An arginine stands on one of the target's strands, just before a leucine whose backbone offers a hydrogen-bonding partner. It belongs to an FeS cluster biogenesis domain-containing protein from Floccifex, shown here as what may be a single domain.

Target sequence: MQITDNAKAILEKMLKEENKNCLTFFTQGSGCHTRLCMDFIVVSDGNQINGLYVDMSEETSRMLEGIILDAKDGNLVIQSTNSNCSGCSNCSSCDGGCA

Starting binder, a 68-residue minibinder: GPPPERIFPIPSPEGGYYPVTVSLVNDNEAEAVVRVRGGIARFTVSAKLSEKELKAELERLLEEYLAQ

Predicted complex (target, then binder):
């Protein structure tokens, strides 16, 4: 997973407003209906991406391989480098037609 | 494939922001997902809304959810 400087600027502001220091990523749903969610937490240590603490499970980390968290017009945008299931092709719980 | 997921910083009536993930379900519907009070809130919203309209709708839905 990569975080752009544009996204970092927005995330730092949100973290300060929430009095938190770490992004946590997790998923909801399964198969091609899986949705990426984000929240803010406090940690004393951990992995960092672009100077931000980031928390995620190994499963979530694998899902986020080749994902770029960017920002556009004050909103966060999740982009794919097309290296993972960015389309719906081999989802274990779908009929094989979606991500 | 479907368009990429977007995360909108939606203001709360109590202050601060909720990072709401919005994903298309089909041409007419989108699903919004957010963690609130340690649980997961889900909303169905029209996929035909402009960004401005979507943020306003999410703000309203979040306010209603928090009032329960």

All structures and binding outcomes here were computed, and none was measured in the laboratory.

In the starting model, the binder's first strand paired with the target's backbone at L76, while its other strands lay against target F26, Q28, L36, M38 and F40. Both chains had an R35: the target's, the arginine above, paired with binder E31, and the binder's with target D39. A script chose each candidate's substitutions and applied them to the best binder so far, called the working design.

## Candidate 1: L24K/R35Q/E51Y

After L24K/R35Q/E51Y, the binder was predicted to hold the target far more loosely than the starting design did. No reliable placement emerged. Binder R35 had rested against target F26 and formed a salt bridge with D39, which neutral glutamine cannot reproduce. On the binder's helix, E51 had hydrogen-bonded to target N75, whereas L24, on the second strand, only grazed target R35. The lost salt bridge was a plausible cause, but the three substitutions could not be separated.

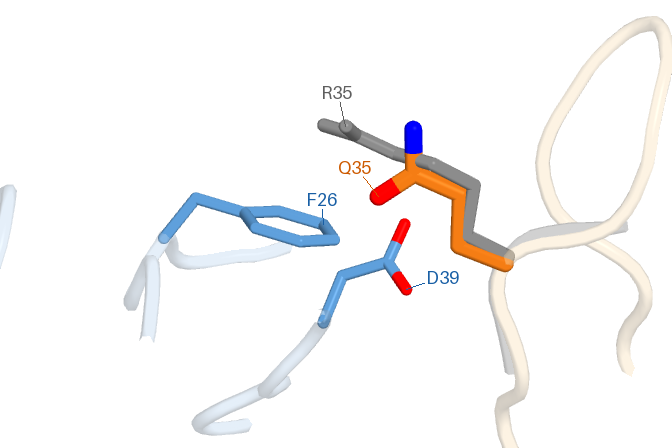
R35Q overlaid on the earlier pose near F26 and D39, with the old side chain in gray, the new one in orange and target residues in blue. In every panel, a dashed line is a polar contact in that particular model; the text goes by what most predictions agree on, which may be fewer bonds.

## Candidate 2: F8N/Y17G/V25D

The F8N/Y17G/V25D variant was a much weaker predicted binder than the working design, and its position on the target was uncertain. Binder F8 had leaned on target N75, Y17 had covered M14 and E17 on the target's helix, and V25 had only brushed target R35. Two aromatic rings disappeared together, and glycine and aspartate both favor strands poorly, so either the interface or the fold may have suffered.

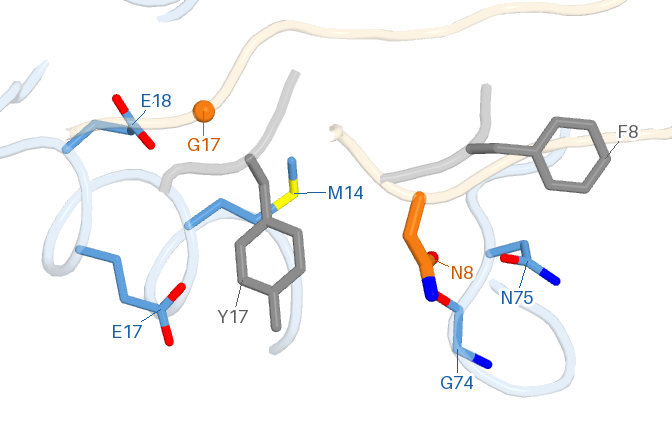
Y17G and F8N overlaid on the earlier pose, with target M14, E17, E18, G74 and N75.

## Candidate 3: F8H

With F8H, the working design was expected to remain by far the better binder. The variant could not be placed with confidence. Histidine kept a flat ring on the first strand, but a smaller, more polar one, suggesting that the contact with target N75 needed a broad hydrophobic face.

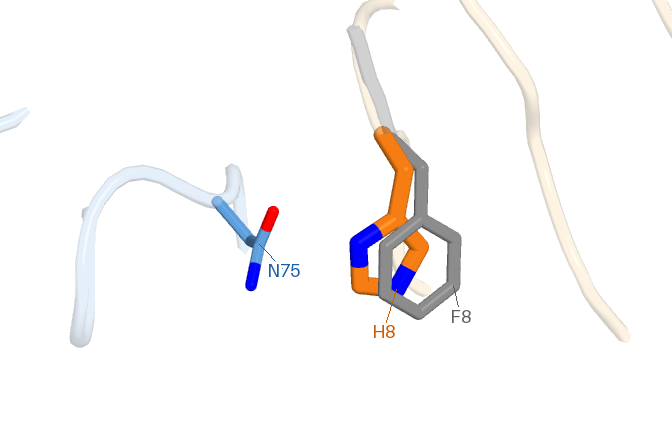
F8H overlaid on the earlier pose beside target N75.

## Candidate 4: S12K

Predicted binding was greatly improved in the S12K variant. Serine, on the binder's first strand, had made no lasting contact, whereas lysine formed a salt bridge with E18 on the target's helix. Its length and positive charge suited that acidic neighbor, which probably explained the gain. Binder P9 also picked up a contact with target N75. This became the working design.

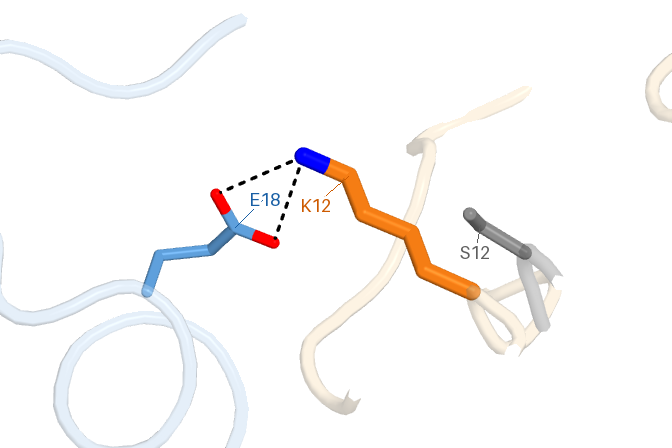
S12K with target E18.

## Candidate 5: R6Q/Y65R/L66A

Once R6Q/Y65R/L66A was made, the modelled interaction was strengthened. On the first strand, R6 had only skimmed target L76 and V77, while glutamine settled against V77. Helix positions 65 and 66 made no steady contact before or after. An unfavorable approach between binder E51 and target D73, both negative, also disappeared. No substitution could be credited alone, and all three were carried forward.

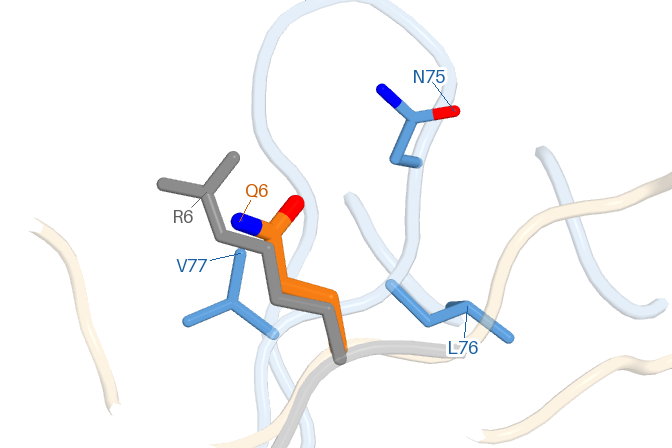
R6Q with target N75, L76 and V77.

## Candidate 6: T21N

The T21N variant's computed affinity decreased sharply. Threonine, on the second strand, had nestled against target L36 and hydrogen-bonded to its backbone; asparagine hardly reached that residue. Although both are polar, threonine combines a hydroxyl and a methyl on a short, strand-favoring branch, and that geometry apparently mattered.

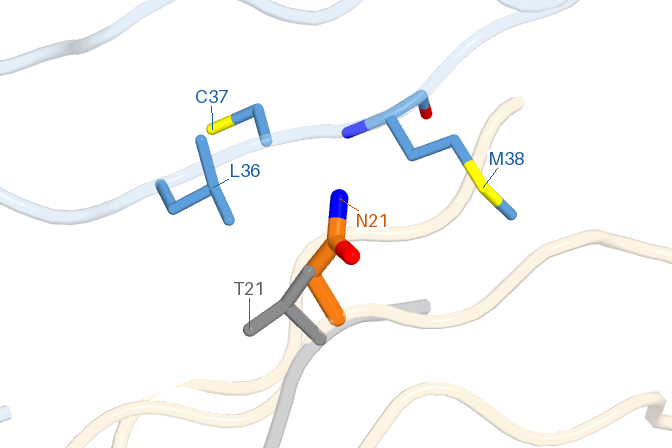
T21N with target L36, C37 and M38.

## Candidate 7: F8W

After F8W, the binder was predicted to grip the target more tightly than the working design did. Tryptophan lay against target N75 as phenylalanine had, while binder E5 lost a contact with target I78. No new partner explained the gain, but a wider ring may have covered N75 better, consistent with the poor showing of the smaller histidine. W8 joined the working design.

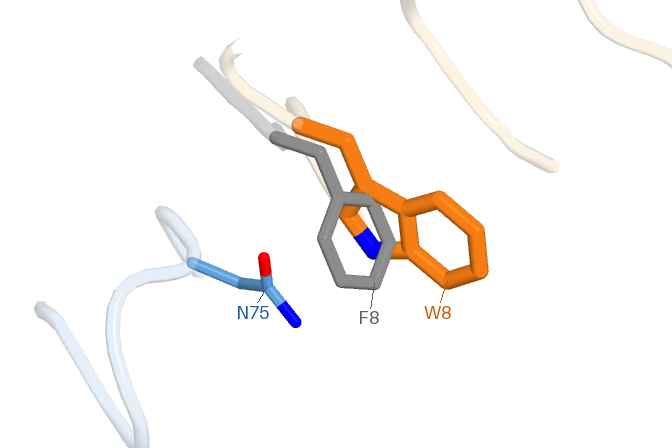
F8W beside target N75.

## Candidate 8: Q6Y

The Q6Y variant was modelled as a far weaker binder than the working design. Tyrosine touched target V77 just as glutamine had, so the contacts did not explain the drop. An aromatic ring had helped two positions along the same strand, but that lesson did not transfer.

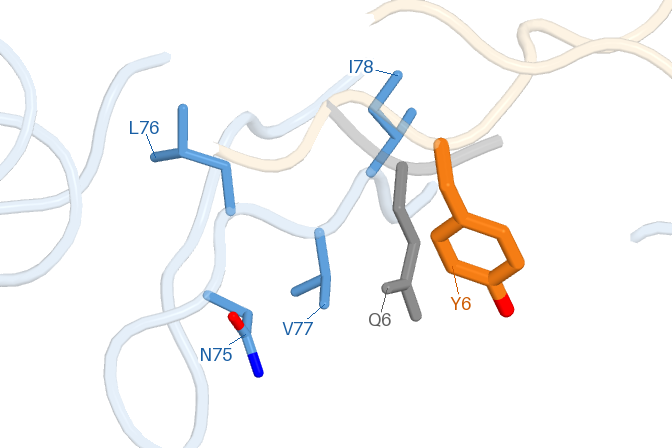
Q6Y with target N75, L76, V77 and I78.

## Candidate 9: R35E

With R35E, the working design was expected to stay well ahead as a binder. The variant found no dependable pose. On the third strand, arginine had lain against target F26 and paired with D39. Glutamate shortened the side chain and reversed its charge, presumably replacing attraction to D39 with repulsion.

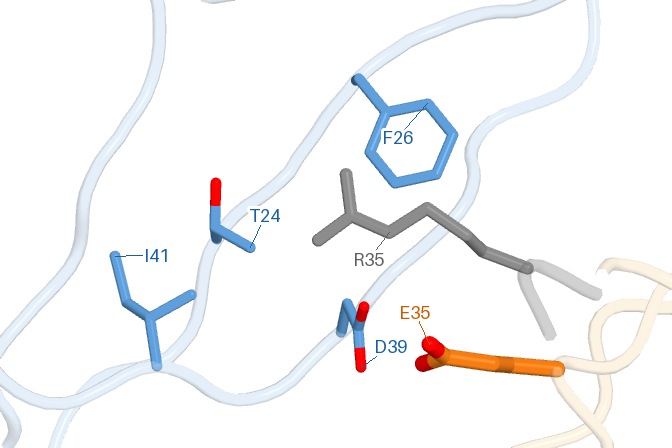
R35E with target T24, F26, D39 and I41.

## Candidate 10: K12S

Predicted binding was impaired in the K12S variant. Restoring the original serine removed the salt bridge to target E18 and left no steady contact in its place. This reversal supported the inference from candidate 4, showing that lysine still contributed after the intervening substitutions.

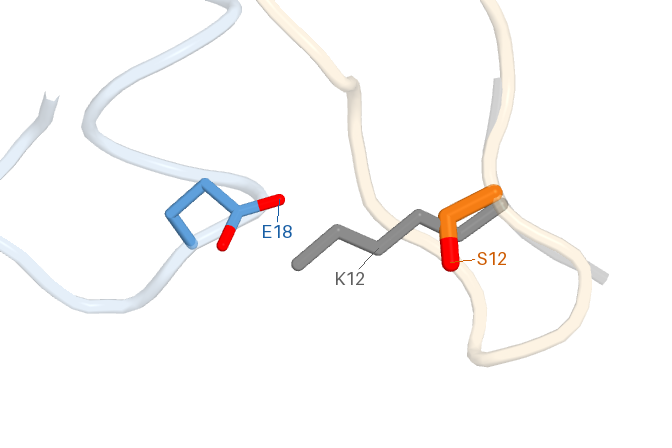
K12S with target E18.

## Candidate 11: Q6I

Once Q6I was made, the modelled interaction was severely undermined, and no trustworthy pose remained. Isoleucine might have seemed a natural replacement for glutamine against the hydrophobic target V77. Taken with tyrosine, it suggested that this position preferred a flexible, polar side chain, although the reason remained unclear.

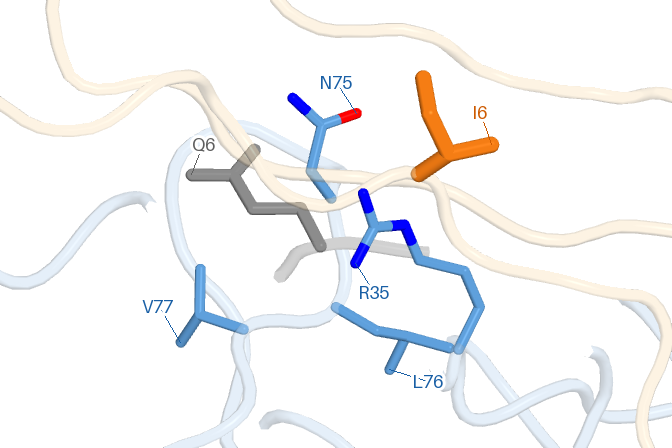
Q6I overlaid on the earlier pose, with target R35, N75, L76 and V77.

## Candidate 12: P2R/I7F/E51I

The P2R/I7F/E51I variant's computed affinity fell steeply, and its placement was unreliable. Binder I7 had fitted among target M38, L76 and I78 while pairing with the L76 backbone, and phenylalanine may have been too bulky there. Isoleucine at 51 could not keep the side-chain hydrogen bond to target N75, while P2, in a loop, had no regular partner. The blame could not be assigned to one substitution.

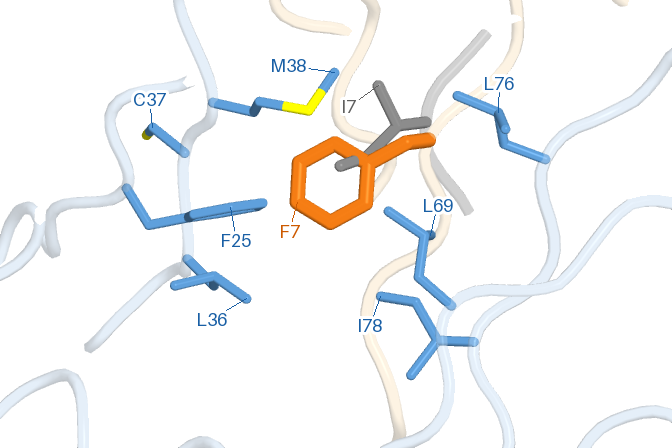
I7F with target F25, L36, C37, M38, L69, L76 and I78.

## Candidate 13: P9W

After P9W, the binder was predicted to hold on more loosely than the working design did. Proline, on the first strand, had touched target M14. Tryptophan reached I10, L11, M14, M38, F40 and L76 and hydrogen-bonded to the target backbone at G74. However, binder P19 lost target F40, and binder E5, though regaining target I78, lost target R35 and its hydrogen bond to L36. The large ring seemed to win local contacts by disturbing the fit elsewhere.

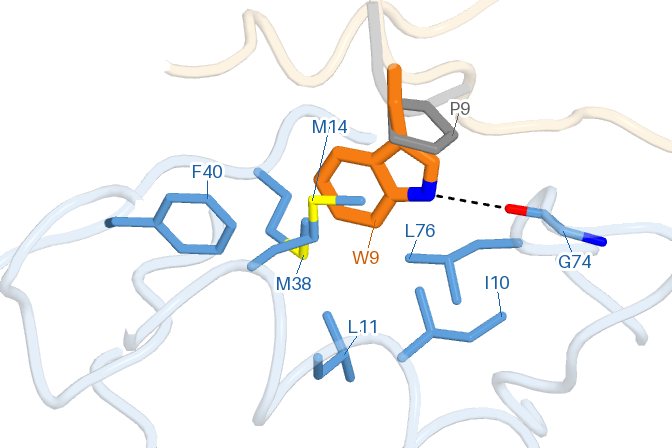
P9W with target I10, L11, M14, M38, F40, G74 and L76.

## Candidate 14: E5D/I7L/I40S

The E5D/I7L/I40S variant was a much weaker predicted binder, with no well-defined position on the target. Binder E5 had touched target R35 and hydrogen-bonded to the backbone at L36 and I78, and aspartate offered less reach. Leucine changed the branching of I7 in its hydrophobic niche. Serine removed most of I40, which had covered target F26 and Q28 from the fourth strand. Any of these could have contributed.

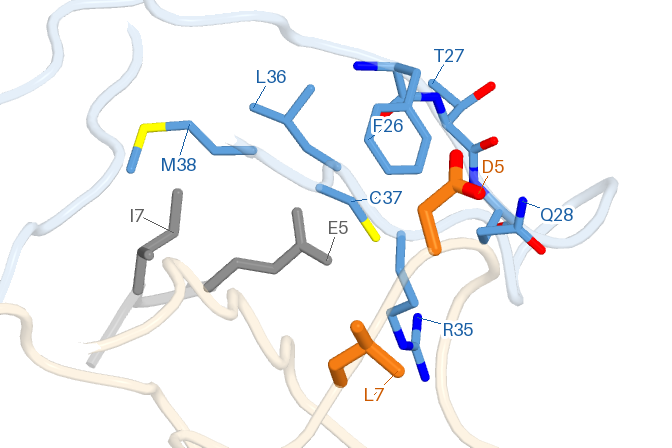
I7L and E5D overlaid on the earlier pose, with target F26, Q28, R35, L36 and M38 among the residues drawn.

## Candidate 15: G16M

With G16M, the working design was expected to remain much the stronger binder. The variant could not be positioned reliably. Glycine, on the second strand, had only glanced off target E17 and E18, so lost contacts explained little. A side chain may have crowded the target's helix, or the binder may have needed a backbone conformation that favors glycine.

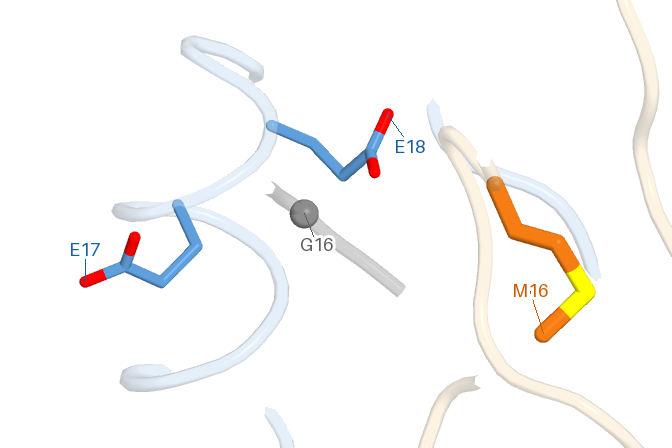
G16M overlaid on the earlier pose near target E17 and E18.

## Candidate 16: P4A

Predicted binding was essentially unchanged in the P4A variant. Neither proline nor alanine made a lasting target contact from this loop near the binder's amino terminus, which probably explained the tolerance. The working design kept P4.

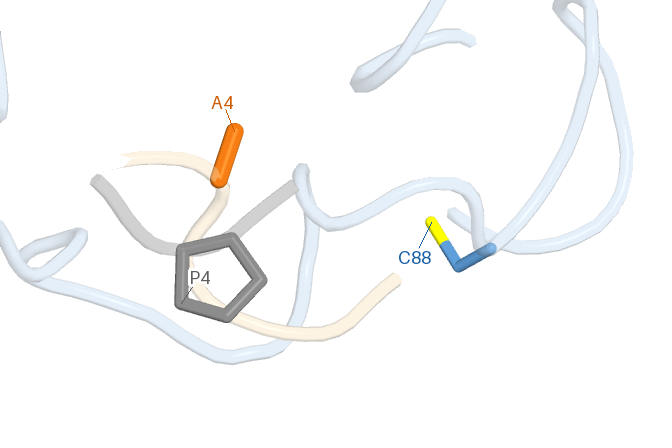
P4A with target C88.

## Candidate 17: P3Y/G16K/R42H

Once P3Y/G16K/R42H was made, the modelled interaction was greatly weakened, leaving no convincing pose. Binder P3 had lacked a steady partner, and R42, on the fourth strand, had by then only grazed target Q28. Lysine at 16 might have been expected to suit target E17 and E18. The result instead fitted the preference for glycine suggested by G16M, although the accompanying substitutions prevented a firm conclusion.

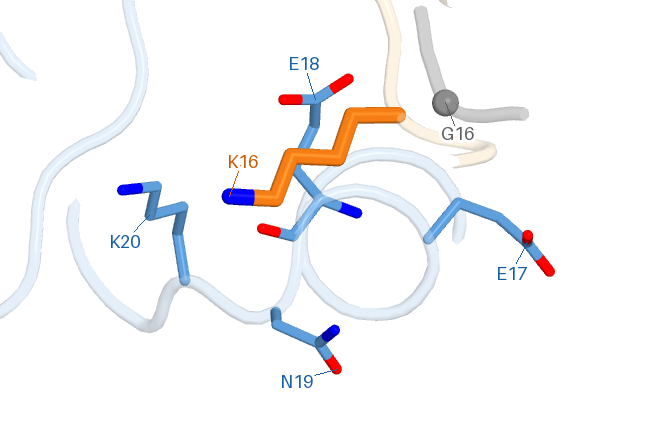
G16K overlaid on the earlier pose, with target E17, E18, N19 and K20.

## The resulting binder

The best design was candidate 7, carrying R6Q/F8W/S12K/Y65R/L66A. It was predicted to bind far better than the starting design, with a confidently modelled interface.

Final sequence: GPPPEQIWPIPKPEGGYYPVTVSLVNDNEAEAVVRVRGGIARFTVSAKLSEKELKAELERLLEERAAQ

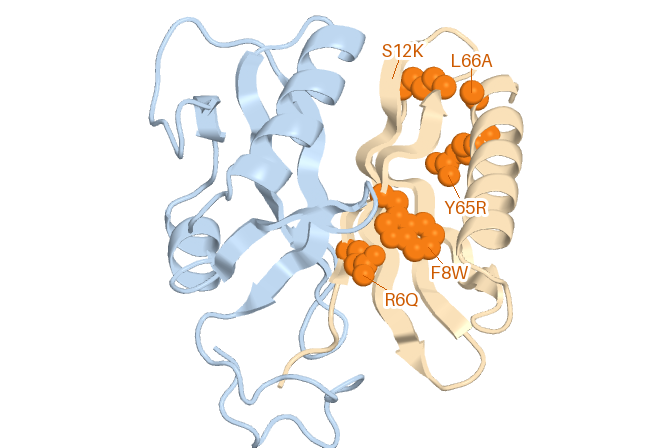
The final complex, with the target in pale blue, the binder in pale orange and side chains that differ from the start as orange spheres.

The predictions favored a binder whose first strand paired with the target backbone at L76 and I78. Along that strand, they favored glutamine at 6 against target V77, a large aromatic at 8 over target N75, a compact proline at 9 by target M14, and lysine at 12 to reach target E18. Elsewhere they favored threonine at 21 against target L36, arginine at 35 beside target F26 and D39, and glycine at 16.

Binder E5, I7, Y17, I40 and E51 also carried the modelled interface, with I7 and I40 supplying branched hydrophobic surfaces and Y17 a ring against the target's helix. These were changed only in combinations, so their individual requirements stayed uncertain. Binder P19, S23, E31, V33 and K55 made contacts but were never varied.

The predictions disfavored a negative charge facing target D39, a small polar residue at binder position 8, asparagine at 21, tyrosine or isoleucine at 6, and added bulk at 9 or 16. Overall, they favored side chains that complemented their target neighbors while leaving the existing hydrogen bonds to the target's backbone intact.